The target is the ribonuclease VapC.

Target sequence: MVAADGSRRCDRVPRLKYLLDTHAFVWAAAEDDRLSAKAARVIATTAWEQLAISDVTLQEIGLLVHSRRLRLAGSPGTVLRPLLEFLTVLPITLDIAFTAPSLPLAHGDQFDRIIAATAKVHRLVLVSKDANIAEAGIVETLW

Starting nanobody, numbered sequentially along the chain: EVQLVESGGGVVQPGGSLRLSCVASRIFDIVGTRAWYRQTPGNQRDWLATITPKSRTYYADSVKGRFTVSRDNAKNTVYLQMNSLRPEDTALYYCRDQAINYWGQGTLVTVSS

Modelled complex:
Amino acid sequence: MVAADGSRRCDRVPRLKYLLDTHAFVWAAAEDDRLSAKAARVIATTAWEQLAISDVTLQEIGLLVHSRRLRLAGSPGTVLRPLLEFLTVLPITLDIAFTAPSLPLAHGDQFDRIIAATAKVHRLVLVSKDANIAEAGIVETLW
Amino acid sequence: EVQLVESGGGVVQPGGSLRLSCVASRIFDIVGTRAWYRQTPGNQRDWLATITPKSRTYYADSVKGRFTVSRDNAKNTVYLQMNSLRPEDTALYYCRDQAINYWGQGTLVTVSS
Repeated sequence: MVAADGSRRCDRVPRLKYLLDTHAFVWAAAEDDRLSAKAARVIATTAWEQLAISDVTLQEIGLLVHSRRLRLAGSPGTVLRPLLEFLTVLPITLDIAFTAPSLPLAHGDQFDRIIAATAKVHRLVLVSKDANIAEAGIVETLW
Repeated sequence: EVQLVESGGGVVQPGGSLRLSCVASRIFDIVGTRAWYRQTPGNQRDWLATITPKSRTYYADSVKGRFTVSRDNAKNTVYLQMNSLRPEDTALYYCRDQAINYWGQGTLVTVSS
């Protein structure tokens, strides 16, 4: 998308807006009905360059598949790689690593803490069903 | 690489109908989410409608009820059926794939007496 006046500005100024937590990403990729109507609309109508996941989400998916709590319809290379080609994957950084343990999350596991910290450090809206994260007031959430 | 080609624009009277097509010529075997936008001179592009691979649809309020997006995955084609056209629908119409962030030249729709 170009800027409104278009002529002398950068033709593309997309900034990241949303971080998907692991379940939101998986449900979006599968078009699963467990994704809320609001989250589904936002994910479907937002350009991929404005969406991100944490690199820890890839690790979490690996764990869920290994423990048979998530089933892919094929190899990771067939199912996930095409989605990841244009989706931004944000790495754990020093700031994120030190932010995650300090978050006031009563019951957040390590994945939740890193994902919430990633959203906080990057100032992204976190797409997450998790009421504990929403109630903690750490980041803006959407569900 | 993927090429998105819009077609089906033209001149139509108010109240008329047109169907736009968006064909992907592709290197990949992947069917993605596609969206329609329109642009009038001097204005930014306005989002109109989106359709997912499973044919879930979303519409901007300005066109809901008048425009219908659909897809034929076998032909890698997405359509925009535009009914009850108004002069303010006059614009250049663009198709975009969610994963491929570029814009083509579009197809012009003119609604005038």

All structures and binding outcomes here are computed predictions, not measurements.

## Variant 1

The edit p.Ile100Thr replaces a CDR3 isoleucine that rests against the target's Phe86. True or false: binding changes very little from the starting design.

False; predicted binding improves. Thr100 makes no lasting contact with the target, so the contacts do not explain the gain. This variant becomes the template, the best design so far, on which further edits are made.

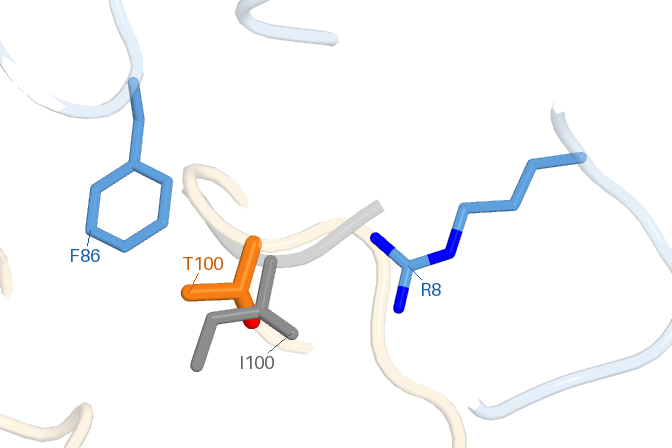
The edit p.Ile100Thr, with the old side chain gray, the new one orange, and target residues Arg8 and Phe86 blue. These views use one predicted model apiece and draw its polar contacts as dashes; the discussion ignores those that don't recur across predictions.

## Variant 2

The edit p.Phe28Tyr adds a hydroxyl to a CDR1 ring that has no stable contact with the target. Should we worry that it wrecks binding?

No, it is predicted to leave binding much as it is. Tyr28 also stays clear of the target, which probably explains why, although the binder's Lys64 now lies near the like-charged target Arg41. The template is unchanged.

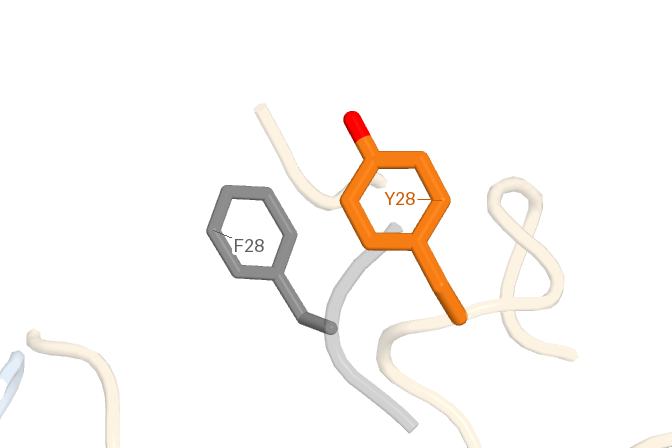
The edit p.Phe28Tyr, with the old binder overlaid on the new pose and no target residue near enough to draw.

## Variant 3

In CDR3, Asn101 only grazes the target's Glu49. How does the p.Asn101Gly variant compare with the template in affinity?

It is predicted to outperform the template, and so replaces it. Gly101 has the same marginal contact with Glu49. Glycine may let the loop bend more comfortably, but the contacts themselves offer no explanation.

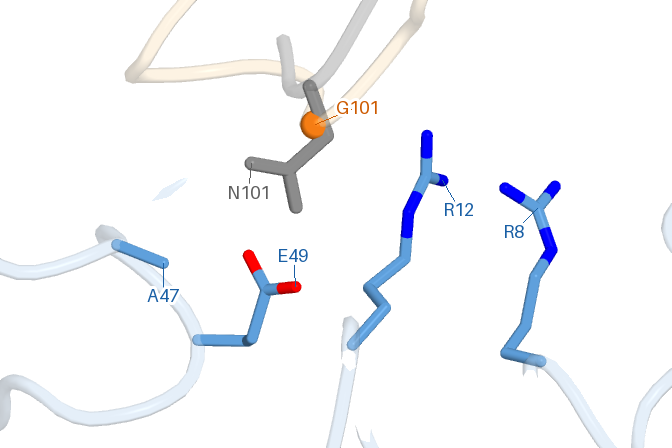
The edit p.Asn101Gly, with target residues Arg8, Arg12, Ala47 and Glu49.

## Variant 4

This variant combines p.Ile30Val, p.Gln98Val and p.Tyr102Trp. In CDR1, Ile30 lies against the target's Pro82. In CDR3, Gln98 hydrogen-bonds to the target backbone at Ile43, Ala44 and Thr46, and both bonds to and leans on target Trp48, while Tyr102 has no regular partner. Do these edits affect binding?

They seem to: predicted binding weakens greatly. Val30 loses Pro82, Val98 has only a backbone-to-backbone hydrogen bond with Trp48, and Trp102 gains nothing. The binder's Tyr58 also leaves target Thr45. The shorter valines are plausible causes, but no edit is tested alone, and none is kept.

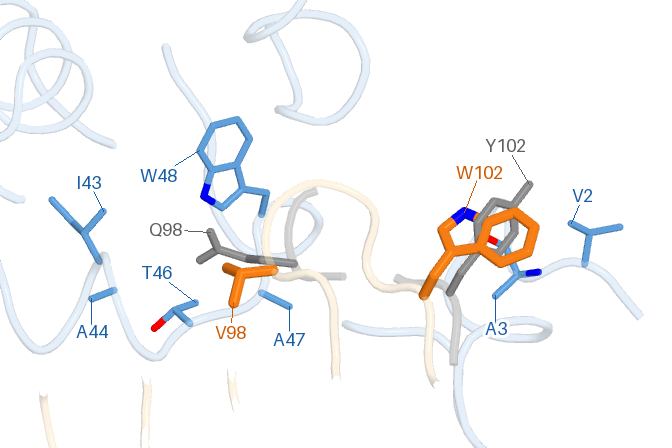
The edits p.Gln98Val and p.Tyr102Trp, with target residues including Ile43, Ala44, Thr46 and Trp48.

## Variant 5

Gly32 in CDR1 has no side chain and no persistent target contact. Does p.Gly32Phe raise binding?

It does in the prediction. The new ring settles against the target's Trp48 and Phe86, while the binder's Ile30 gains target Leu83 and its Gln98 packs against target Thr46. Phenylalanine probably covers a hydrophobic patch that glycine leaves open. Phe32 joins the template.

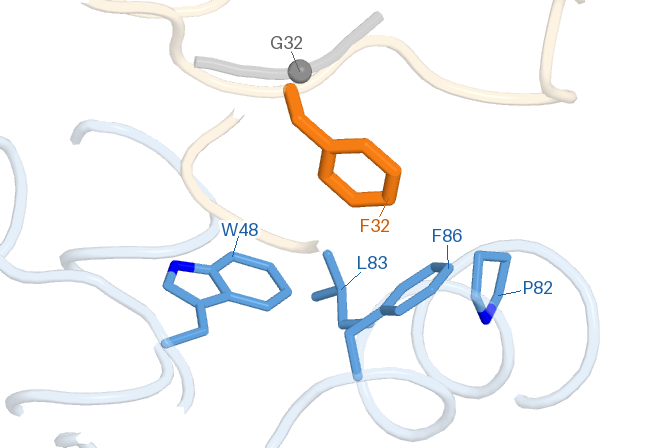
The edit p.Gly32Phe, with target residues Trp48, Pro82, Leu83 and Phe86.

## Variant 6

Thr52 in CDR2 both hydrogen-bonds to the target's Glu31 and packs against it. Would dropping p.Thr52Ser from the panel mean missing a better binder?

No, it can go; predicted binding declines. Ser52 keeps the hydrogen bond but loses the packing, and the binder shifts on the target. This suggests that threonine's methyl group helps seat the loop.

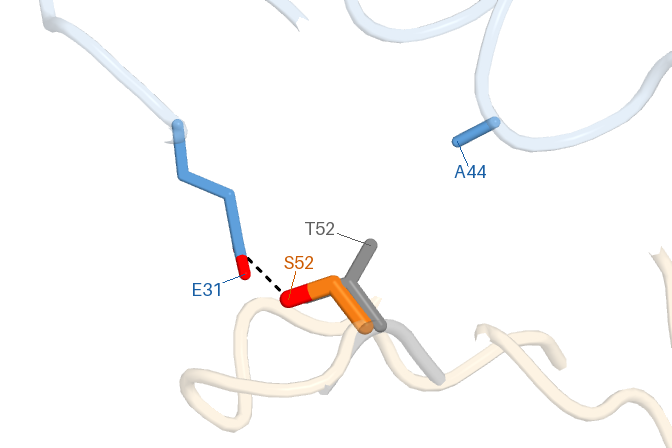
The edit p.Thr52Ser, with target residues Glu31 and Ala44.

## Variant 7

Thr33 in CDR1 just brushes the target's Ala44. True or false: compared with the template, p.Thr33Pro changes binding very little.

True, as modelled. Pro33 gains contact with the target's Trp48, but the binder's Gln98 loses its hydrogen bonds to the target backbone at Ile43, Ala44 and Thr46. The gain and losses may cancel. The template retains Thr33.

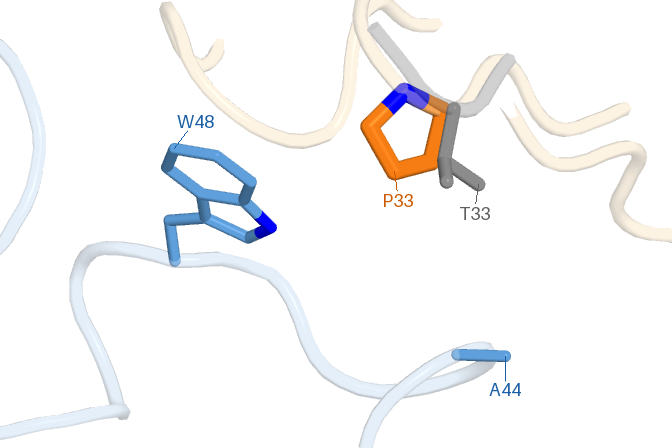
The edit p.Thr33Pro, with target residues Ala44 and Trp48.

## Variant 8

Here p.Phe28Tyr and p.Thr33Pro in CDR1 accompany p.Thr57Ala in CDR2. In the current template, Phe28 lies against target Phe86, Thr33 grazes target Ala44, and Thr57 has no lasting target contact. Is there reason to fear for binding?

No, the combination is expected to enhance it, and all three edits enter the template. Tyr28 keeps Phe86, Pro33 meets target Trp48, and Ala57 stays out of contact. The binder's Thr50 loses Ala44, and its Gln98 loses bonds to the target backbone at Ile43 and Ala44. Both CDR1 edits look neutral alone, though Tyr28 is tested only on an older template, and Ala57 is never isolated, so no single edit can take the credit.

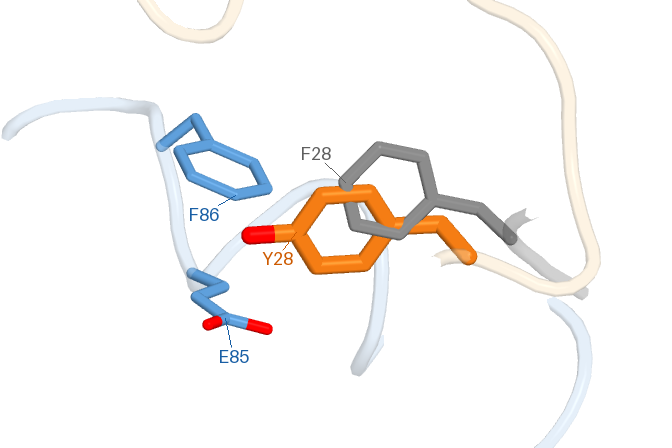
The edit p.Phe28Tyr, with target residues Glu85 and Phe86.

## Variant 9

The binder's Phe32 touches both Trp48 and Phe86 of the target. How does the affinity of the p.Phe32Ser variant compare with the template's?

It is predicted to fall short, so Phe32 stays. Ser32 scarcely reaches Trp48, and the binder moves. Its Ile30, Trp47 and Thr50 gain contacts, but its Tyr58, Tyr59 and Arg96 lose their links to target Thr45, Arg41 and Glu49, respectively. A small polar side chain seems a poor match for the aromatic patch.

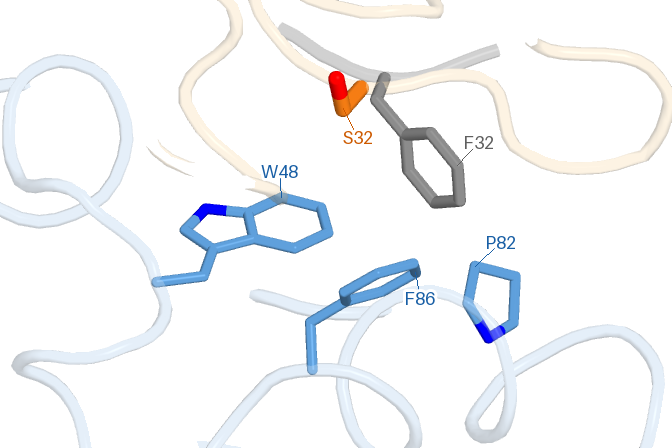
The edit p.Phe32Ser, with target residues Trp48, Pro82 and Phe86.

## Variant 10

The edit p.Thr52Leu replaces the CDR2 threonine that touches and hydrogen-bonds to target Glu31. Does it affect binding?

It seems to: modelled binding weakens, and the template stands. Leu52 still touches Glu31, but its side chain cannot hydrogen-bond. The binder's Arg56 also loses Glu31, and its Tyr58 trades target Thr45 for Ala40. Taken with the serine result, this suggests that position 52 needs both a hydroxyl and compact packing.

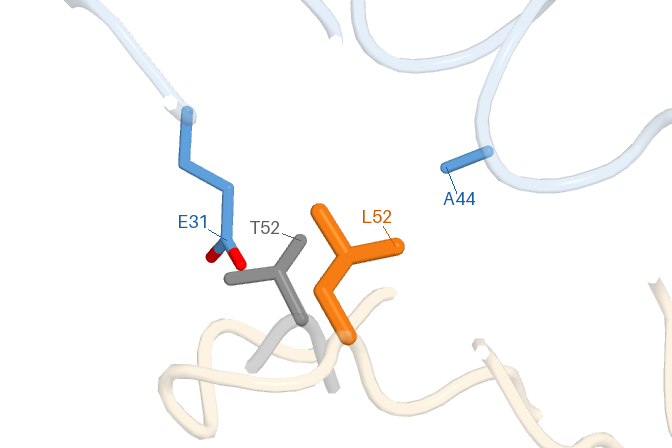
The edit p.Thr52Leu, with target residues Glu31 and Ala44.

## Variant 11

The edit p.Phe32Gly restores the original CDR1 residue in place of the ring lying on target Trp48 and Phe86. Does it raise binding?

It doesn't; it lowers predicted binding and is not kept. Gly32 hardly meets Trp48, and the binder's Tyr28 loses Phe86. New contacts from binder Pro33 to target Ala44, and from binder Gln98 to the backbone of target Thr45, apparently cannot replace the ring.

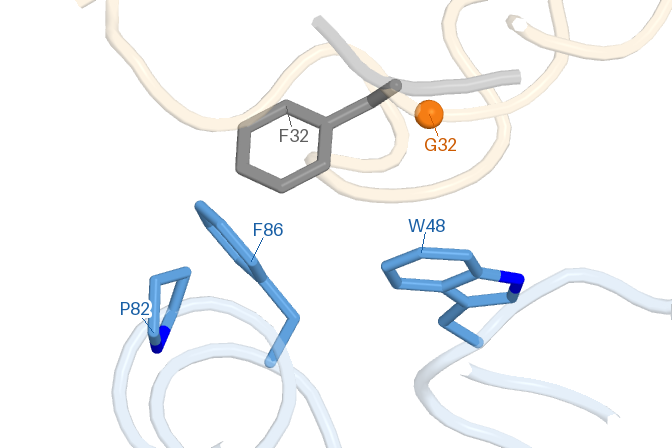
The edit p.Phe32Gly, with target residues Trp48, Pro82 and Phe86.

## Variant 12

With p.Phe32Ile, a branched hydrophobic side chain replaces the same ring against target Trp48 and Phe86. Would leaving this variant out mean overlooking a better binder?

No, leave it out; computed binding declines. Ile32 holds Trp48 but not Phe86, and the pose changes. The binder's Ile30 now reaches both rings, but its Tyr58 loses target Thr45 and its Asp29 nears the like-charged target Glu85. Hydrophobicity alone seems insufficient without phenylalanine's reach and flat face.

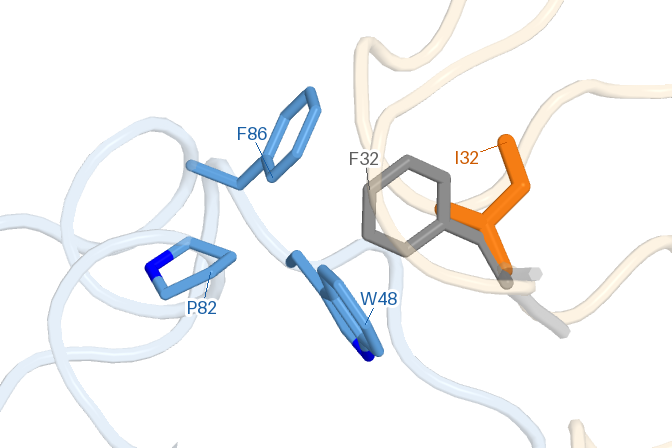
The edit p.Phe32Ile, with target residues Trp48, Pro82 and Phe86.

## Variant 13

CDR3 receives p.Arg96Tyr, p.Ala99Glu and p.Thr100Tyr. In the template, Arg96 forms a salt bridge with target Glu49, Ala99 sits against target Trp48 and Phe86, and Thr100 now touches Phe86 too. True or false: binding changes very little.

False; predicted binding deteriorates sharply, and the template stands. The binder cannot be placed reliably, so its new contacts are unknown. Removing a salt bridge while putting a charge against aromatic rings could be responsible, but the three effects cannot be separated.

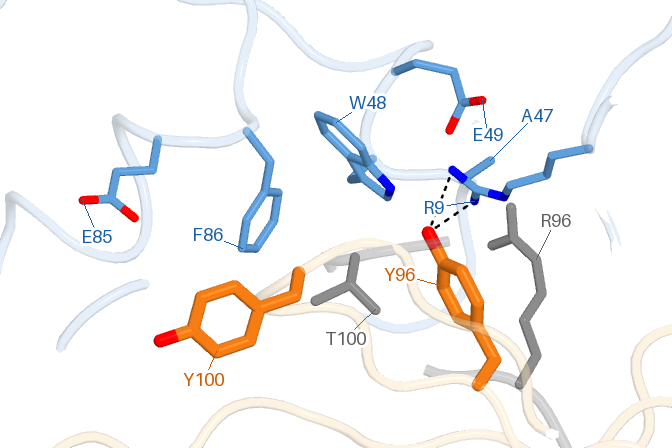
The edits p.Arg96Tyr and p.Thr100Tyr, with target residues including Trp48, Glu49, Glu85 and Phe86.

## Variant 14

Pro33 in CDR1 rests on the target's Trp48. Should we worry that p.Pro33Ser harms binding?

Yes, binding is predicted to worsen, so Pro33 stays. Ser33 loses Trp48 and only skims target Ala44. Proline's packing or rigidity probably helps in this template, although its tie with threonine in variant 7 suggests that the advantage depends on the alternative and the surroundings.

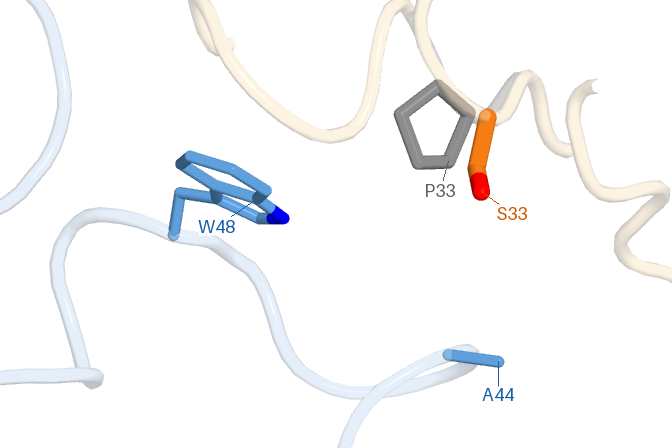
The edit p.Pro33Ser, with target residues Ala44 and Trp48.

## Variant 15

Ala99 in CDR3 nestles against the target's Trp48 and Phe86. How does the p.Ala99Ser variant measure up to the template in affinity?

It falls far short in the prediction and is set aside. Ser99 keeps Phe86 but loses Trp48. The binder's Pro33 also loses Trp48 and its Ile30 loses target Pro82, though its Phe32 gains target Leu83. A hydroxyl is probably costly to bury here and may unsettle the neighbouring packing.

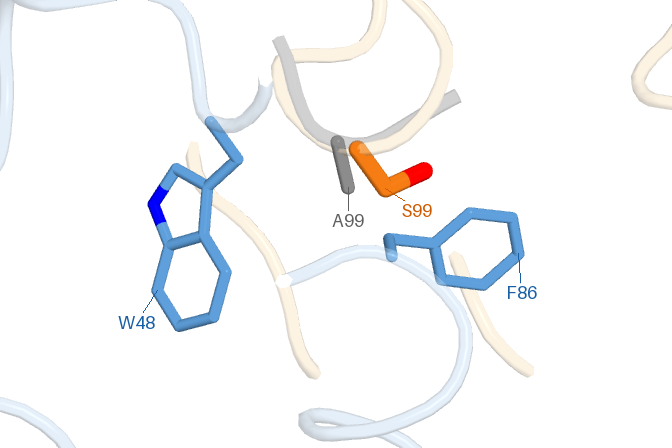
The edit p.Ala99Ser, with target residues Trp48 and Phe86.

## Variant 16

The edits p.Phe32Gly, p.Pro33Thr and p.Thr100Ile restore three starting residues. In the template, Phe32 touches target Trp48 and Phe86, Pro33 touches the former and Thr100 the latter. Does the reversal affect binding?

It appears to: predicted binding weakens greatly, and the template is retained. The binder shifts, Gly32 has no stable contact, and Thr33 and Ile100 only graze target Ala44 and Phe86, respectively. The binder's Tyr28 loses Phe86, although its Gln98 gains contacts with Trp48. Uncovering the aromatic patch is the likely cost, shared among the edits in unknown proportions.

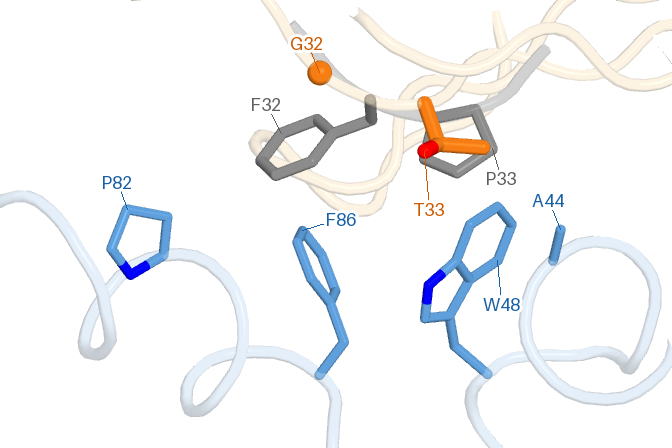
The edits p.Phe32Gly and p.Pro33Thr, with target residues Ala44, Trp48, Pro82 and Phe86.

## Variant 17

Arg96 in CDR3 pairs its positive charge with the target's Glu49. Does p.Arg96Ile raise binding?

It doesn't; it lowers predicted binding by a wide margin and is not kept. Ile96 finds no steady partner, the pose moves, and the binder's Pro33 loses target Trp48, although its Gln98 regains a bond to the backbone of target Ala44. The salt bridge probably helps hold the binder in position.

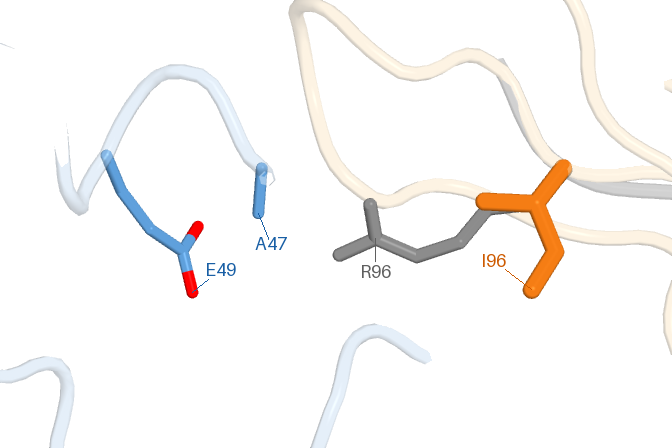
The edit p.Arg96Ile, with target residues Ala47 and Glu49.

## What the predictions favor

The best design is variant 8, which is predicted to bind far better than the start and has a confidently modelled interface. It carries p.Phe28Tyr, p.Gly32Phe, p.Thr33Pro, p.Thr57Ala, p.Ile100Thr and p.Asn101Gly.

Final sequence: EVQLVESGGGVVQPGGSLRLSCVASRIYDIVFPRAWYRQTPGNQRDWLATITPKSRAYYADSVKGRFTVSRDNAKNTVYLQMNSLRPEDTALYYCRDQATGYWGQGTLVTVSS

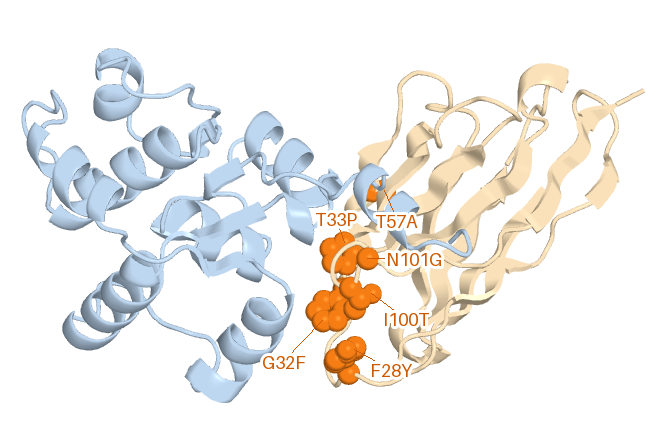
The final complex, with the target pale blue, the binder pale orange, and side chains that differ from the start as orange spheres.

The predictions favor a binder that covers the target's hydrophobic patch of Trp48, Pro82, Leu83 and Phe86. They prefer an aromatic ring at binder position 32 and a small nonpolar alanine at 99, with Tyr28, Ile30, Pro33 and Thr100 completing the cover. Glycine is preferred at binder position 101, for reasons the contacts do not reveal.

Among polar contacts, they favor a positive side chain at binder position 96, facing target Glu49, and threonine at 52, offering target Glu31 both a hydrogen bond and packing. The binder's Lys54, Arg56, Tyr58 and Tyr59 in CDR2 and its framework Trp47 also meet the target but remain untested. Its Gln98 shares a backbone hydrogen bond with target Trp48 and is never edited alone.

The predictions argue against small or aliphatic replacements at binder position 32, serine at 33 or 99, loss of the charge at 96, and side chains at 52 that supply only one of threonine's two interactions.